# Mutating an antibody Fv against a HicB-like antitoxin

The target is a HicB-like antitoxin domain-containing protein from unclassified Candidatus Bathyarchaeota, possibly a single domain of it: MGGVMVKVKGLKLTVVLREEEEGGYSAQCLELPGCISEGETREETLANIREAIEGYLEAFPEELDQLMRKKELVGDNCLRSYHPFLGVKSLRL

The starting binder is an antibody Fv: VH: EVQLQQSGPELVKPGASVKISCKASGYTSVKSSMNWVKQSHGKSLEWIGDIDTDDGKTSYNQKFKARATLTVDKSSSTAYMELRSLTSEDSAVYYCVKRFKIGLDFGNRVVWGTGTTVTVSS VL: DIVMTQSPASLAVSLGQRATISCRASKSLRRRSFNLLHWYQQKPGQPPKLLIYLASNLKSGVPVRFSGSGSGTDFTLNIHPVEEEDVATYYCQHNTESGMTFGSGTKLEIK

Here is the predicted structure of the unmutated complex.
């Protein structure tokens, strides 16, 4: 299990990537409720979760607005830096 | 932000048909399906079917397949559900539910319509 | 076809106490590391409102007194402490590519 920062629409979002026992990978975006994907390879799964994030923010623009407000209020570092469980800083892209 | 406004309440006689509309406001290019759900008074929710809002492809719950027809009018952003041969068992609130085709869970974030009450009485 | 059975069908709980609602699915709702089950609250005259997604995740704006747990076929919604505004019917819910499945529902009342 590992965390990855993904940049979309000027936001840095946290993706938890998991290699599955039954094969393949799964991904979840922590900042977007229910934004999940899967794939057969790590690269495919990251591409799929990026696509899912883009669709999610387009379908629910109020979520994008909320994230952009948080970025403005607390700065870029808070959106990407402090997830001790995932070690996001050490996985920075 | 997408919102779904449904047509007003319907009072109909047994044997008649009803056609309920669901108008979407707000824009998105995200692929989606419009779903229809029945809720009889004091009971659970029952899925009737769905329609792909782009290509019009439909799927139906077998229980409703013979009597229900789902359509969309893309030019007006309006979906329709027609239910035929009504009985008192069809008295219920009917919801449209927009599911966005995003990621793995087949649209676990959805938009619910306002509901349309159908009363079938003699 | 997936059938989801909730228990109890109705529940009366004193203010401040715990309400526990169960949902059992006829097939596993697990896909990879996710449990594809959601909890909704419905008050009279309103459409259902999402409370918990993917079994245990609280939707933003929902009070922390709501929590979900479980995996596979067995899931639980907990409300503690129960407040007057929690009077509603609760549904577990699952999506497939072409289908929406709802639990049988649990009506919560205050004693």
């Amino acid at each position: 299990m590992g965390g990855v920062m993904v940049k979309v629409k000027g936001l840095k979002l946290t993706v938890v990537l998991r290699e599955e026992e039954e094969g393949g990978y799964s991904a979840q975006c922590l900042e977007l409720p229910g934004c999940i994907s899967e794939g057969e390879t790590r690269e495919e799964t990251l591409a799929n979760i990026r696509e899912a994030i883009e669709g999610y923010l387009e379908a629910f623009p109020e979520e994008l607005d909320q994230l952009m407000r948080k970025k403005e209020l607390v700065g870029d570092n808070c959106l990407r830096s402090y997830h001790p469980f995932l070690g996001v800083k050490s996985l920075r892209l | 932000e997408v919102q779904l406004q449904q047509s007003g309440p319907e009072l109909v006689k047994p044997g008649a048909s009803v056609k309920i509309s669901c108008k979407a406001s707000g824009y998105t290019s995200v692929k989606s399906s419009m779903n229809w759900v029945k809720q009889s008074h004091g009971k659970s929710l029952e899925w009737i079917g769905d329609i792909d809002t782009d290509d019009g492809k439909t799927s139906y719950n077998q229980k409703f397949k013979a009597r229900a027809t789902l359509t969309v009018d893309k030019s007006s952003s309006t979906a329709y559900m027609e239910l035929r041969s009504l009985t008192s068992e069809d008295s219920a609130v009917y919801y449209c539910v927009k599911r966005f085709k995003i990621g793995l869970d087949f649209g676990n974030r959805v938009v619910w319509g306002t509901g349309t009450t159908v009363t079938v009485s003699s | 076809d997936i059938v989801m059975t909730q228990s109890p069908a109705s529940l009366a709980v004193s203010l401040g106490q715990r309400a526990t609602i169960s949902c059992r699915a006829s097939k596993s709702l697990r896909r990879r590391s996710f449990n594809l089950l959601h909890w909704y609250q419905q008050k009279p005259g309103q459409p259902p409102k999402l409370l918990i997604y993917l079994a245990s995740n609280l939707k933003s704006g929902v009070p922390v007194r709501f929590s979900g747990s479980g995996s596979g076929t067995d899931f639980t919604l907990n409300i503690h402490p129960v407040e007057e505004e929690d009077v509603a019917t609760y549904y577990c819910q699952h999506n497939t590519e072409s289908g929406m499945t709802f639990g049988s529902g649990t009506k919560l009342e205050i004693k």

Numbering runs sequentially along each chain, rather than by an antibody scheme. Binder residues are marked HC (heavy chain) or LC (light chain), and unmarked residues belong to the target.

The site spans a helical face bearing Gly55, Tyr56, Glu58 and Ala59, an exposed strand from Ile36 to Glu38, and an acidic patch around Glu20. CDR-H1 meets the helix, CDR-H3 reaches both helix and strand, CDR-L1 covers the acidic patch, and CDR-L2 lies near Pro33 and Ile36.

All structures and effects here come from comparing computed models of the complex, and none is measured. Each step makes a mutation in the reference, the best design up to that point.

Step 1. HC Asp105Ile replaces a CDR-H3 aspartate that rests against Ile36. Predicted affinity decreases. The isoleucine still touches Ile36, but neighbouring HC Leu104 loses both its packing and its main-chain hydrogen bond with that residue. Pairing two hydrophobic side chains looks sensible, yet a β-branched residue here probably disturbs how the loop lies along the strand.

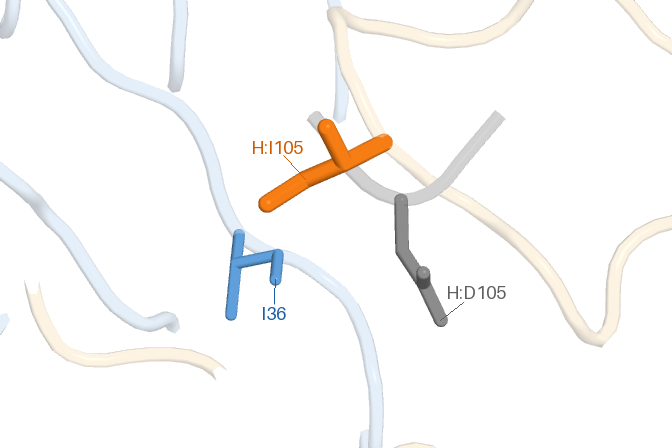
HC Asp105Ile beside Ile36, with the old side chain in gray, the new one in orange and the target in blue. Only one of the repeated predictions is pictured each time, with dashes for its possible hydrogen bonds; the text goes by what most predictions agree on, which may be fewer bonds.

Step 2. LC Phe34Met alters a CDR-L1 ring that lies across Ser26, Gln28 and Ile36. The variant comes out behind in the prediction. Methionine only grazes Ile36 and Glu38. Although HC Phe106 and LC Tyr53 gain contacts, HC Leu104 again loses its hold on Ile36, and HC Arg109 its hydrogen bond to Tyr56. A flat ring likely covers this sheet surface, and supports CDR-H3, better than a flexible chain does.

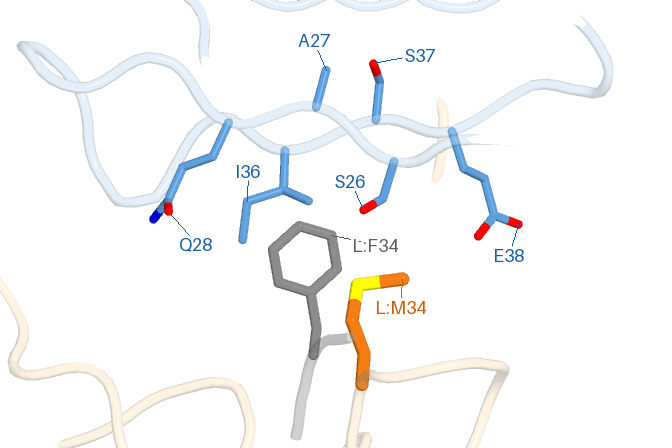
LC Phe34Met with Ser26, Gln28, Ile36 and Glu38.

Step 3. HC Arg109Phe removes a CDR-H3 arginine that lies against Tyr56 and Phe60, hydrogen-bonds to Tyr56 and forms a salt bridge with Glu63. Predicted affinity holds level, so the reference stays. The ring contacts Gly34, Cys35, Tyr56 and Phe60, while LC Arg32 loses a salt bridge to Glu40. Either the new packing offsets the lost polar bonds, or those bonds contribute little.

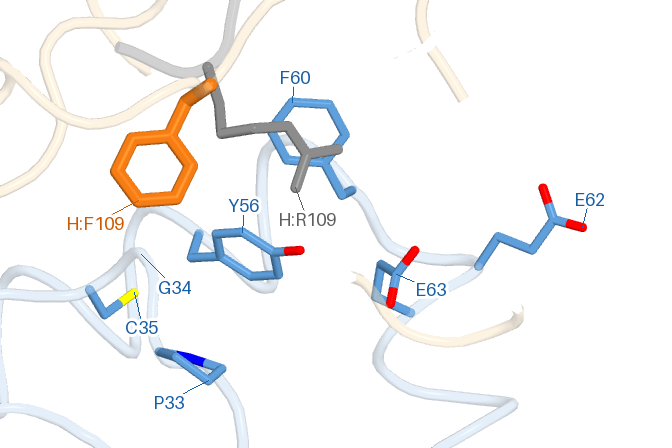
HC Arg109Phe with Gly34, Cys35, Tyr56, Phe60 and Glu63.

Step 4. LC Arg30Ile changes a CDR-L1 residue that just brushes Glu20 and Glu22. The prediction scarcely moves, and the reference is kept. Isoleucine finds no lasting partner, LC Ser33 loses its backbone hydrogen bond to Glu20, and LC Phe34 leaves Ser26. A positive charge that is merely near acidic residues seems to add little.

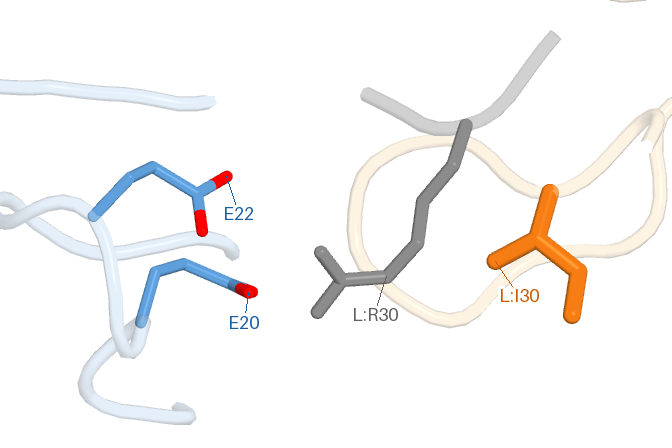
LC Arg30Ile near Glu20 and Glu22.

Step 5. HC Arg109Ala cuts the arginine that engages Tyr56, Phe60 and Glu63 back to a methyl group. Predicted affinity increases, and this design becomes the reference. Alanine touches only Phe60, so the contacts alone do not explain the gain. Since arginine and phenylalanine perform alike, one inference is that both pay a price for bulk, in crowding or lost flexibility, which alanine avoids.

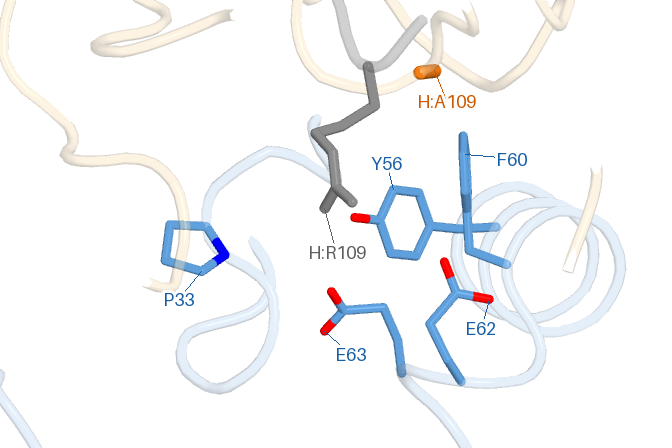
HC Arg109Ala with Tyr56, Phe60 and Glu63.

Step 6. LC Leu54Trp enlarges a CDR-L2 side chain that sits against Ile36. This design falls behind the reference in the prediction. Tryptophan keeps the Ile36 contact and LC Tyr53 gains a hydrogen bond to the Gly34 backbone, but LC Phe34 loses touch with Gln28. The indole reaches no new partner and may crowd the other residues gathered around Ile36.

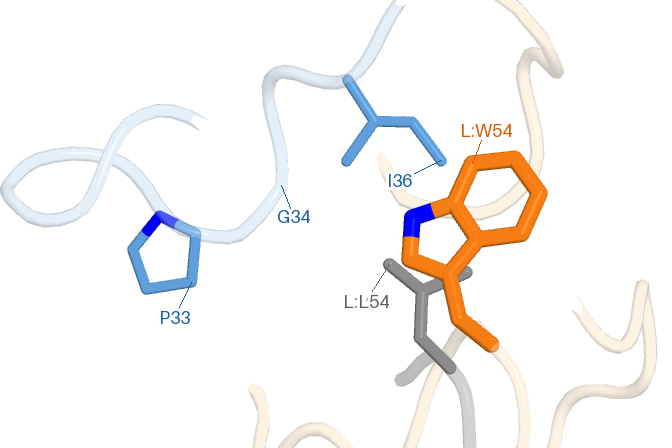
LC Leu54Trp with Pro33, Gly34 and Ile36.

Step 7. LC Ser33Asp puts a negative charge where a CDR-L1 serine hydrogen-bonds to Glu20. Predicted affinity is essentially unchanged, and the mutation is not kept. Aspartate forms a salt bridge with Arg18 instead, and further bridges join LC Arg32 to Glu20 and LC Lys59 to Glu63. Meanwhile LC Arg32 loses its Gly23 hydrogen bond and Glu38 packing, and LC Phe34 leaves Ser26. The gains and losses apparently cancel.

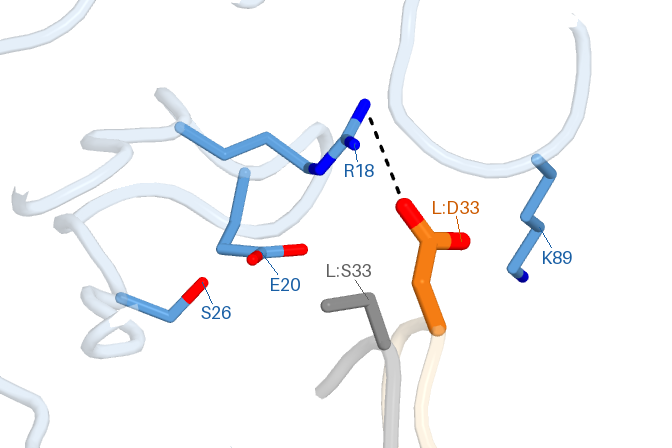
LC Ser33Asp with Arg18, Glu20 and Ser26.

Step 8. LC Asn57Leu swaps out a CDR-L2 asparagine that touches Pro33. It comes out even in the prediction, leaving the reference in place. Leucine makes the same contact, while LC Tyr53 loses its own with Pro33. Proline is a reasonable partner for a nonpolar side chain, but the exchange probably buries little extra surface.

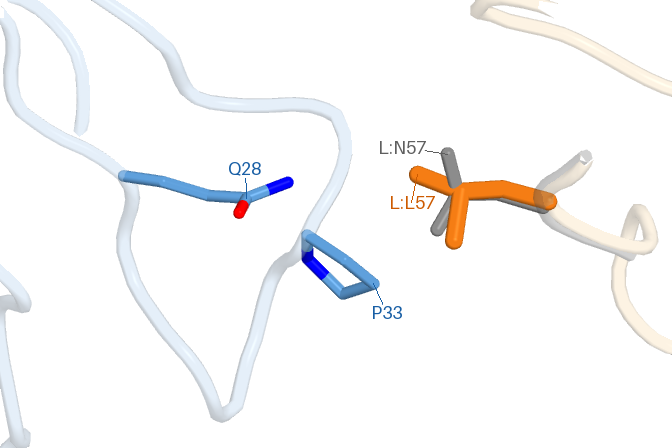
LC Asn57Leu with Gln28 and Pro33.

Step 9. HC Ser29Gln lengthens a CDR-H1 residue that hydrogen-bonds to Glu58 through both backbone and hydroxyl. The model shows no clear difference, so serine stays. Glutamine retains only the backbone bond. The hydroxyl's bond seems dispensable, perhaps because water competes well for an exposed carboxylate.

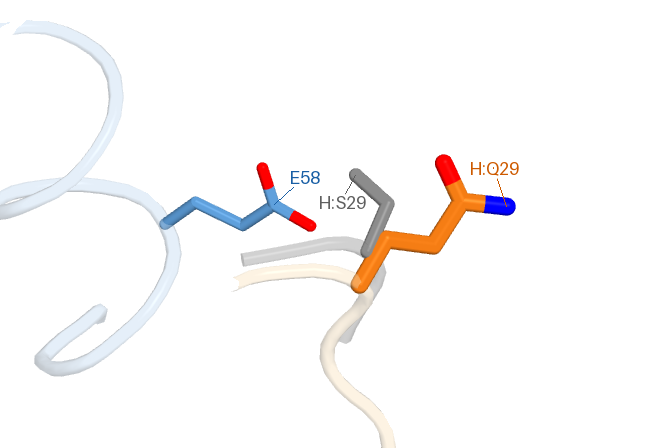
HC Ser29Gln beside Glu58.

Step 10. HC Val30Arg replaces a CDR-H1 valine nestled against Gly55 and Glu58. The result is a decrease in predicted affinity. Arginine touches Gly55 and Ala59 and forms a salt bridge with Glu58, but the backbone bond to Glu58 from HC Ser29 gives way to one between HC Thr28 and the Glu58 main chain. Glycine leaves a shallow hollow on a helix, which compact valine probably fills better than a long, charged chain.

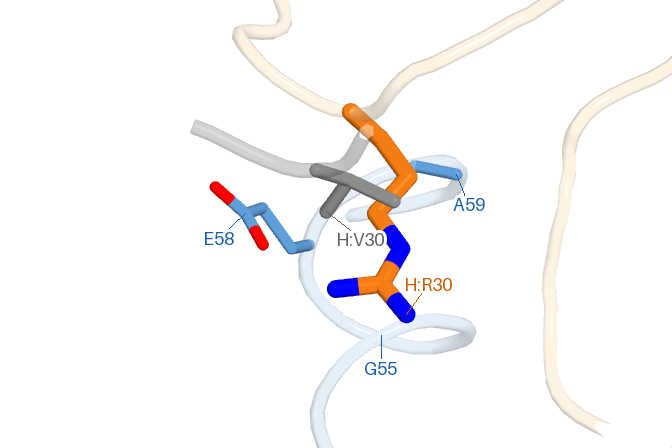
HC Val30Arg with Gly55, Glu58 and Ala59.

Step 11. LC Arg31Tyr changes a CDR-L1 arginine that forms a salt bridge with Glu38. The variant comes out ahead in the prediction and takes over as the reference. Tyrosine hydrogen-bonds to Glu38, and the binder shifts on the target. HC Thr28 now meets Glu58 and LC Tyr53 bonds to the Gly34 backbone, while LC Arg32 loses packing with Glu38 and LC Phe34 with Gln28. A neutral donor may suit this arginine-rich loop, though the benefit could equally come from the new orientation.

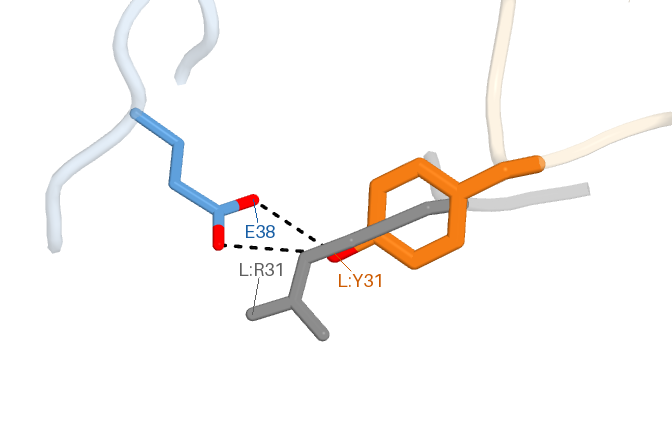
LC Arg31Tyr beside Glu38.

Step 12. LC Tyr53Ala removes a framework ring that covers Pro33 and Gly34 and hydrogen-bonds to the Gly34 backbone. Predicted affinity increases, making this the new reference. Alanine has no stable contact with the target, but LC Lys59 gains a hydrogen bond to Tyr56, and HC Glu1 comes away from Pro61. The contacts explain this only partly; removing the ring may let CDR-L2 settle more comfortably.

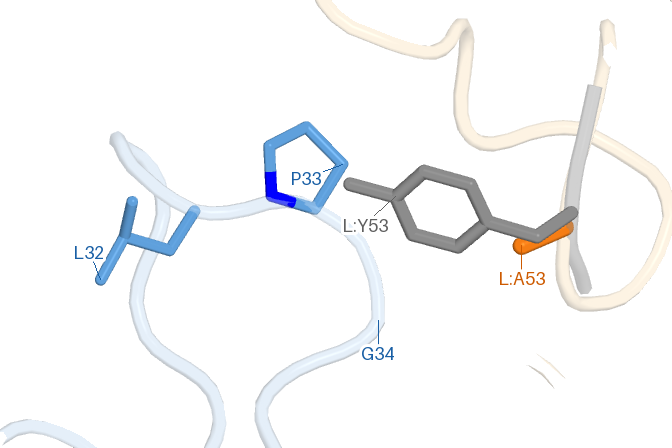
LC Tyr53Ala with Leu32, Pro33 and Gly34.

Step 13. HC Thr28Pro changes a CDR-H1 threonine in only light contact with Glu58 and Ala59. The two designs are about equal in the prediction, and threonine is retained. Proline sits more firmly against both residues, but this extra contact at the edge of the site appears to be worth little.

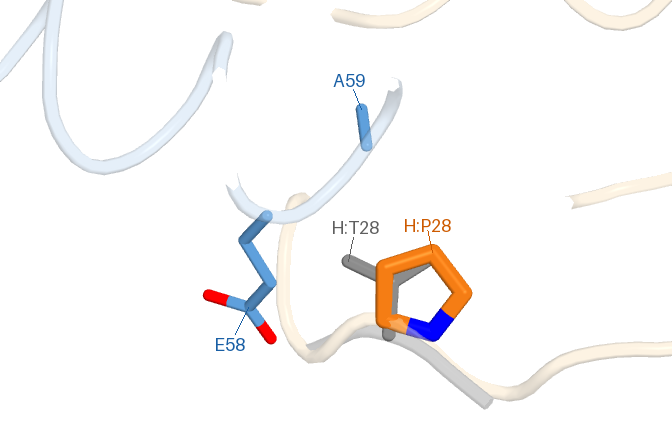
HC Thr28Pro with Glu58 and Ala59.

Step 14. HC Leu104Phe replaces the CDR-H3 leucine that lies along Ile36, Ser37 and Glu38 and makes a main-chain hydrogen bond with Ile36. In the prediction, the mutant comes out behind. Phenylalanine touches only Glu38 and the hydrogen bond is gone, while HC Asn108 and LC Leu54 gain packing on Gly34 and LC Tyr31 on Glu38. The larger, stiffer side chain probably lifts the loop off the strand. Steps 1 and 2 lose the same bond, which suggests that it matters.

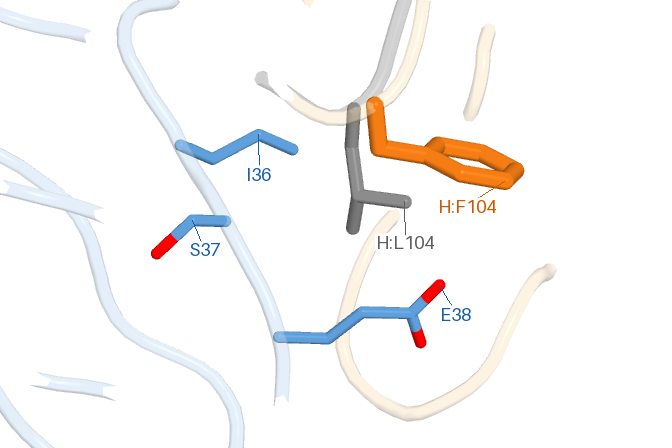
HC Leu104Phe with Ile36, Ser37 and Glu38.

Step 15. HC Ser29Thr adds a methyl group to the serine that bonds twice to Glu58. Predicted affinity stays much the same, as does the reference. Threonine preserves both hydrogen bonds, and its methyl apparently finds nothing useful to cover.

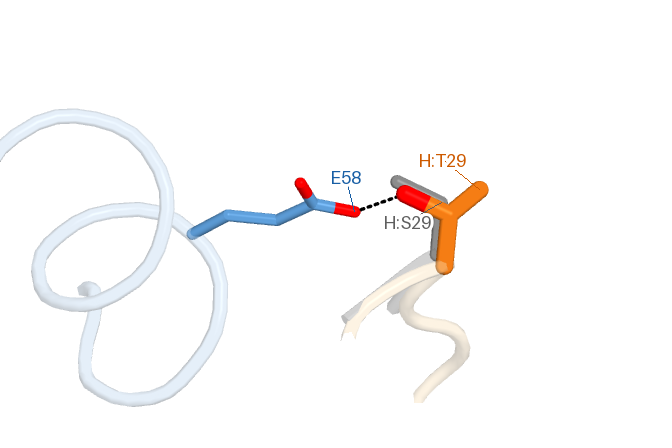
HC Ser29Thr beside Glu58.

Step 16. HC Ser29Tyr puts an aromatic ring in place of that same serine, with its two bonds to Glu58. The prediction is again level, and the mutation is not adopted. Tyrosine leans on Glu58 and makes neither hydrogen bond. With serine, glutamine, threonine and tyrosine all comparable, this position looks tolerant, and packing may substitute for the polar contacts.

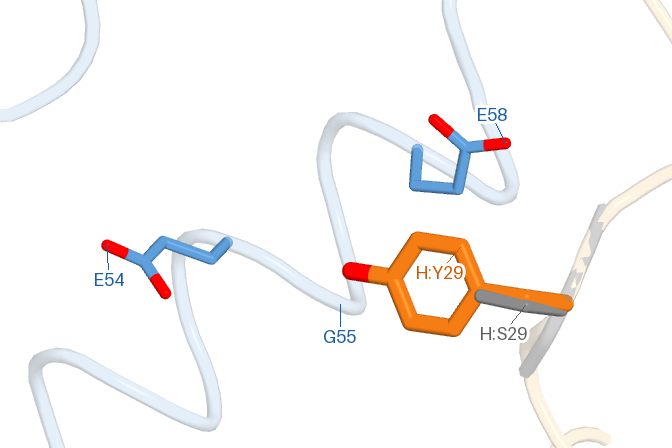
HC Ser29Tyr with Glu54, Gly55 and Glu58.

The best design overall carries HC Arg109Ala + LC Arg31Tyr + LC Tyr53Ala. It comes out far ahead of the starting Fv in the prediction, and its interface is modelled with confidence.

Its sequence is: VH: EVQLQQSGPELVKPGASVKISCKASGYTSVKSSMNWVKQSHGKSLEWIGDIDTDDGKTSYNQKFKARATLTVDKSSSTAYMELRSLTSEDSAVYYCVKRFKIGLDFGNAVVWGTGTTVTVSS VL: DIVMTQSPASLAVSLGQRATISCRASKSLRYRSFNLLHWYQQKPGQPPKLLIALASNLKSGVPVRFSGSGSGTDFTLNIHPVEEEDVATYYCQHNTESGMTFGSGTKLEIK

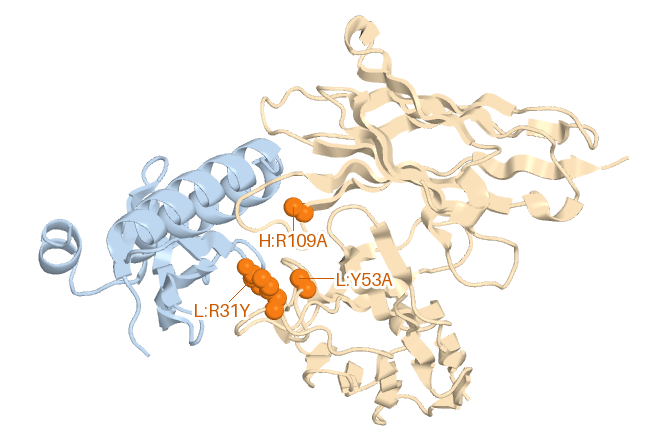
The whole final complex, with the target in pale blue, the binder in pale orange and the side chains that differ from the start as orange spheres.

The predictions favor a binder built around the strand from Ile36 to Glu38. They prefer leucine at HC 104, with its backbone bonded to Ile36, and aspartate over isoleucine beside it. Ile36 is best flanked by a flat ring at LC 34 and a moderately sized aliphatic residue at LC 54. On the helix, they favor compact, nonpolar valine at HC 30 against Gly55. HC Phe100 and HC Ile102 also cover this face, and LC Arg32 engages the acidic patch, though none of these three is varied.

Small side chains do best at HC 109 and LC 53, and a neutral hydrogen-bond donor, tyrosine, at LC 31 opposite Glu38. HC 28, HC 29, LC 30, LC 33 and LC 57 accept the substitutions tried without a clear predicted gain. The models argue against adding bulk at HC 104 or LC 54, disturbing the backbone pairing with Ile36, and assuming that this acidic surface rewards every salt bridge.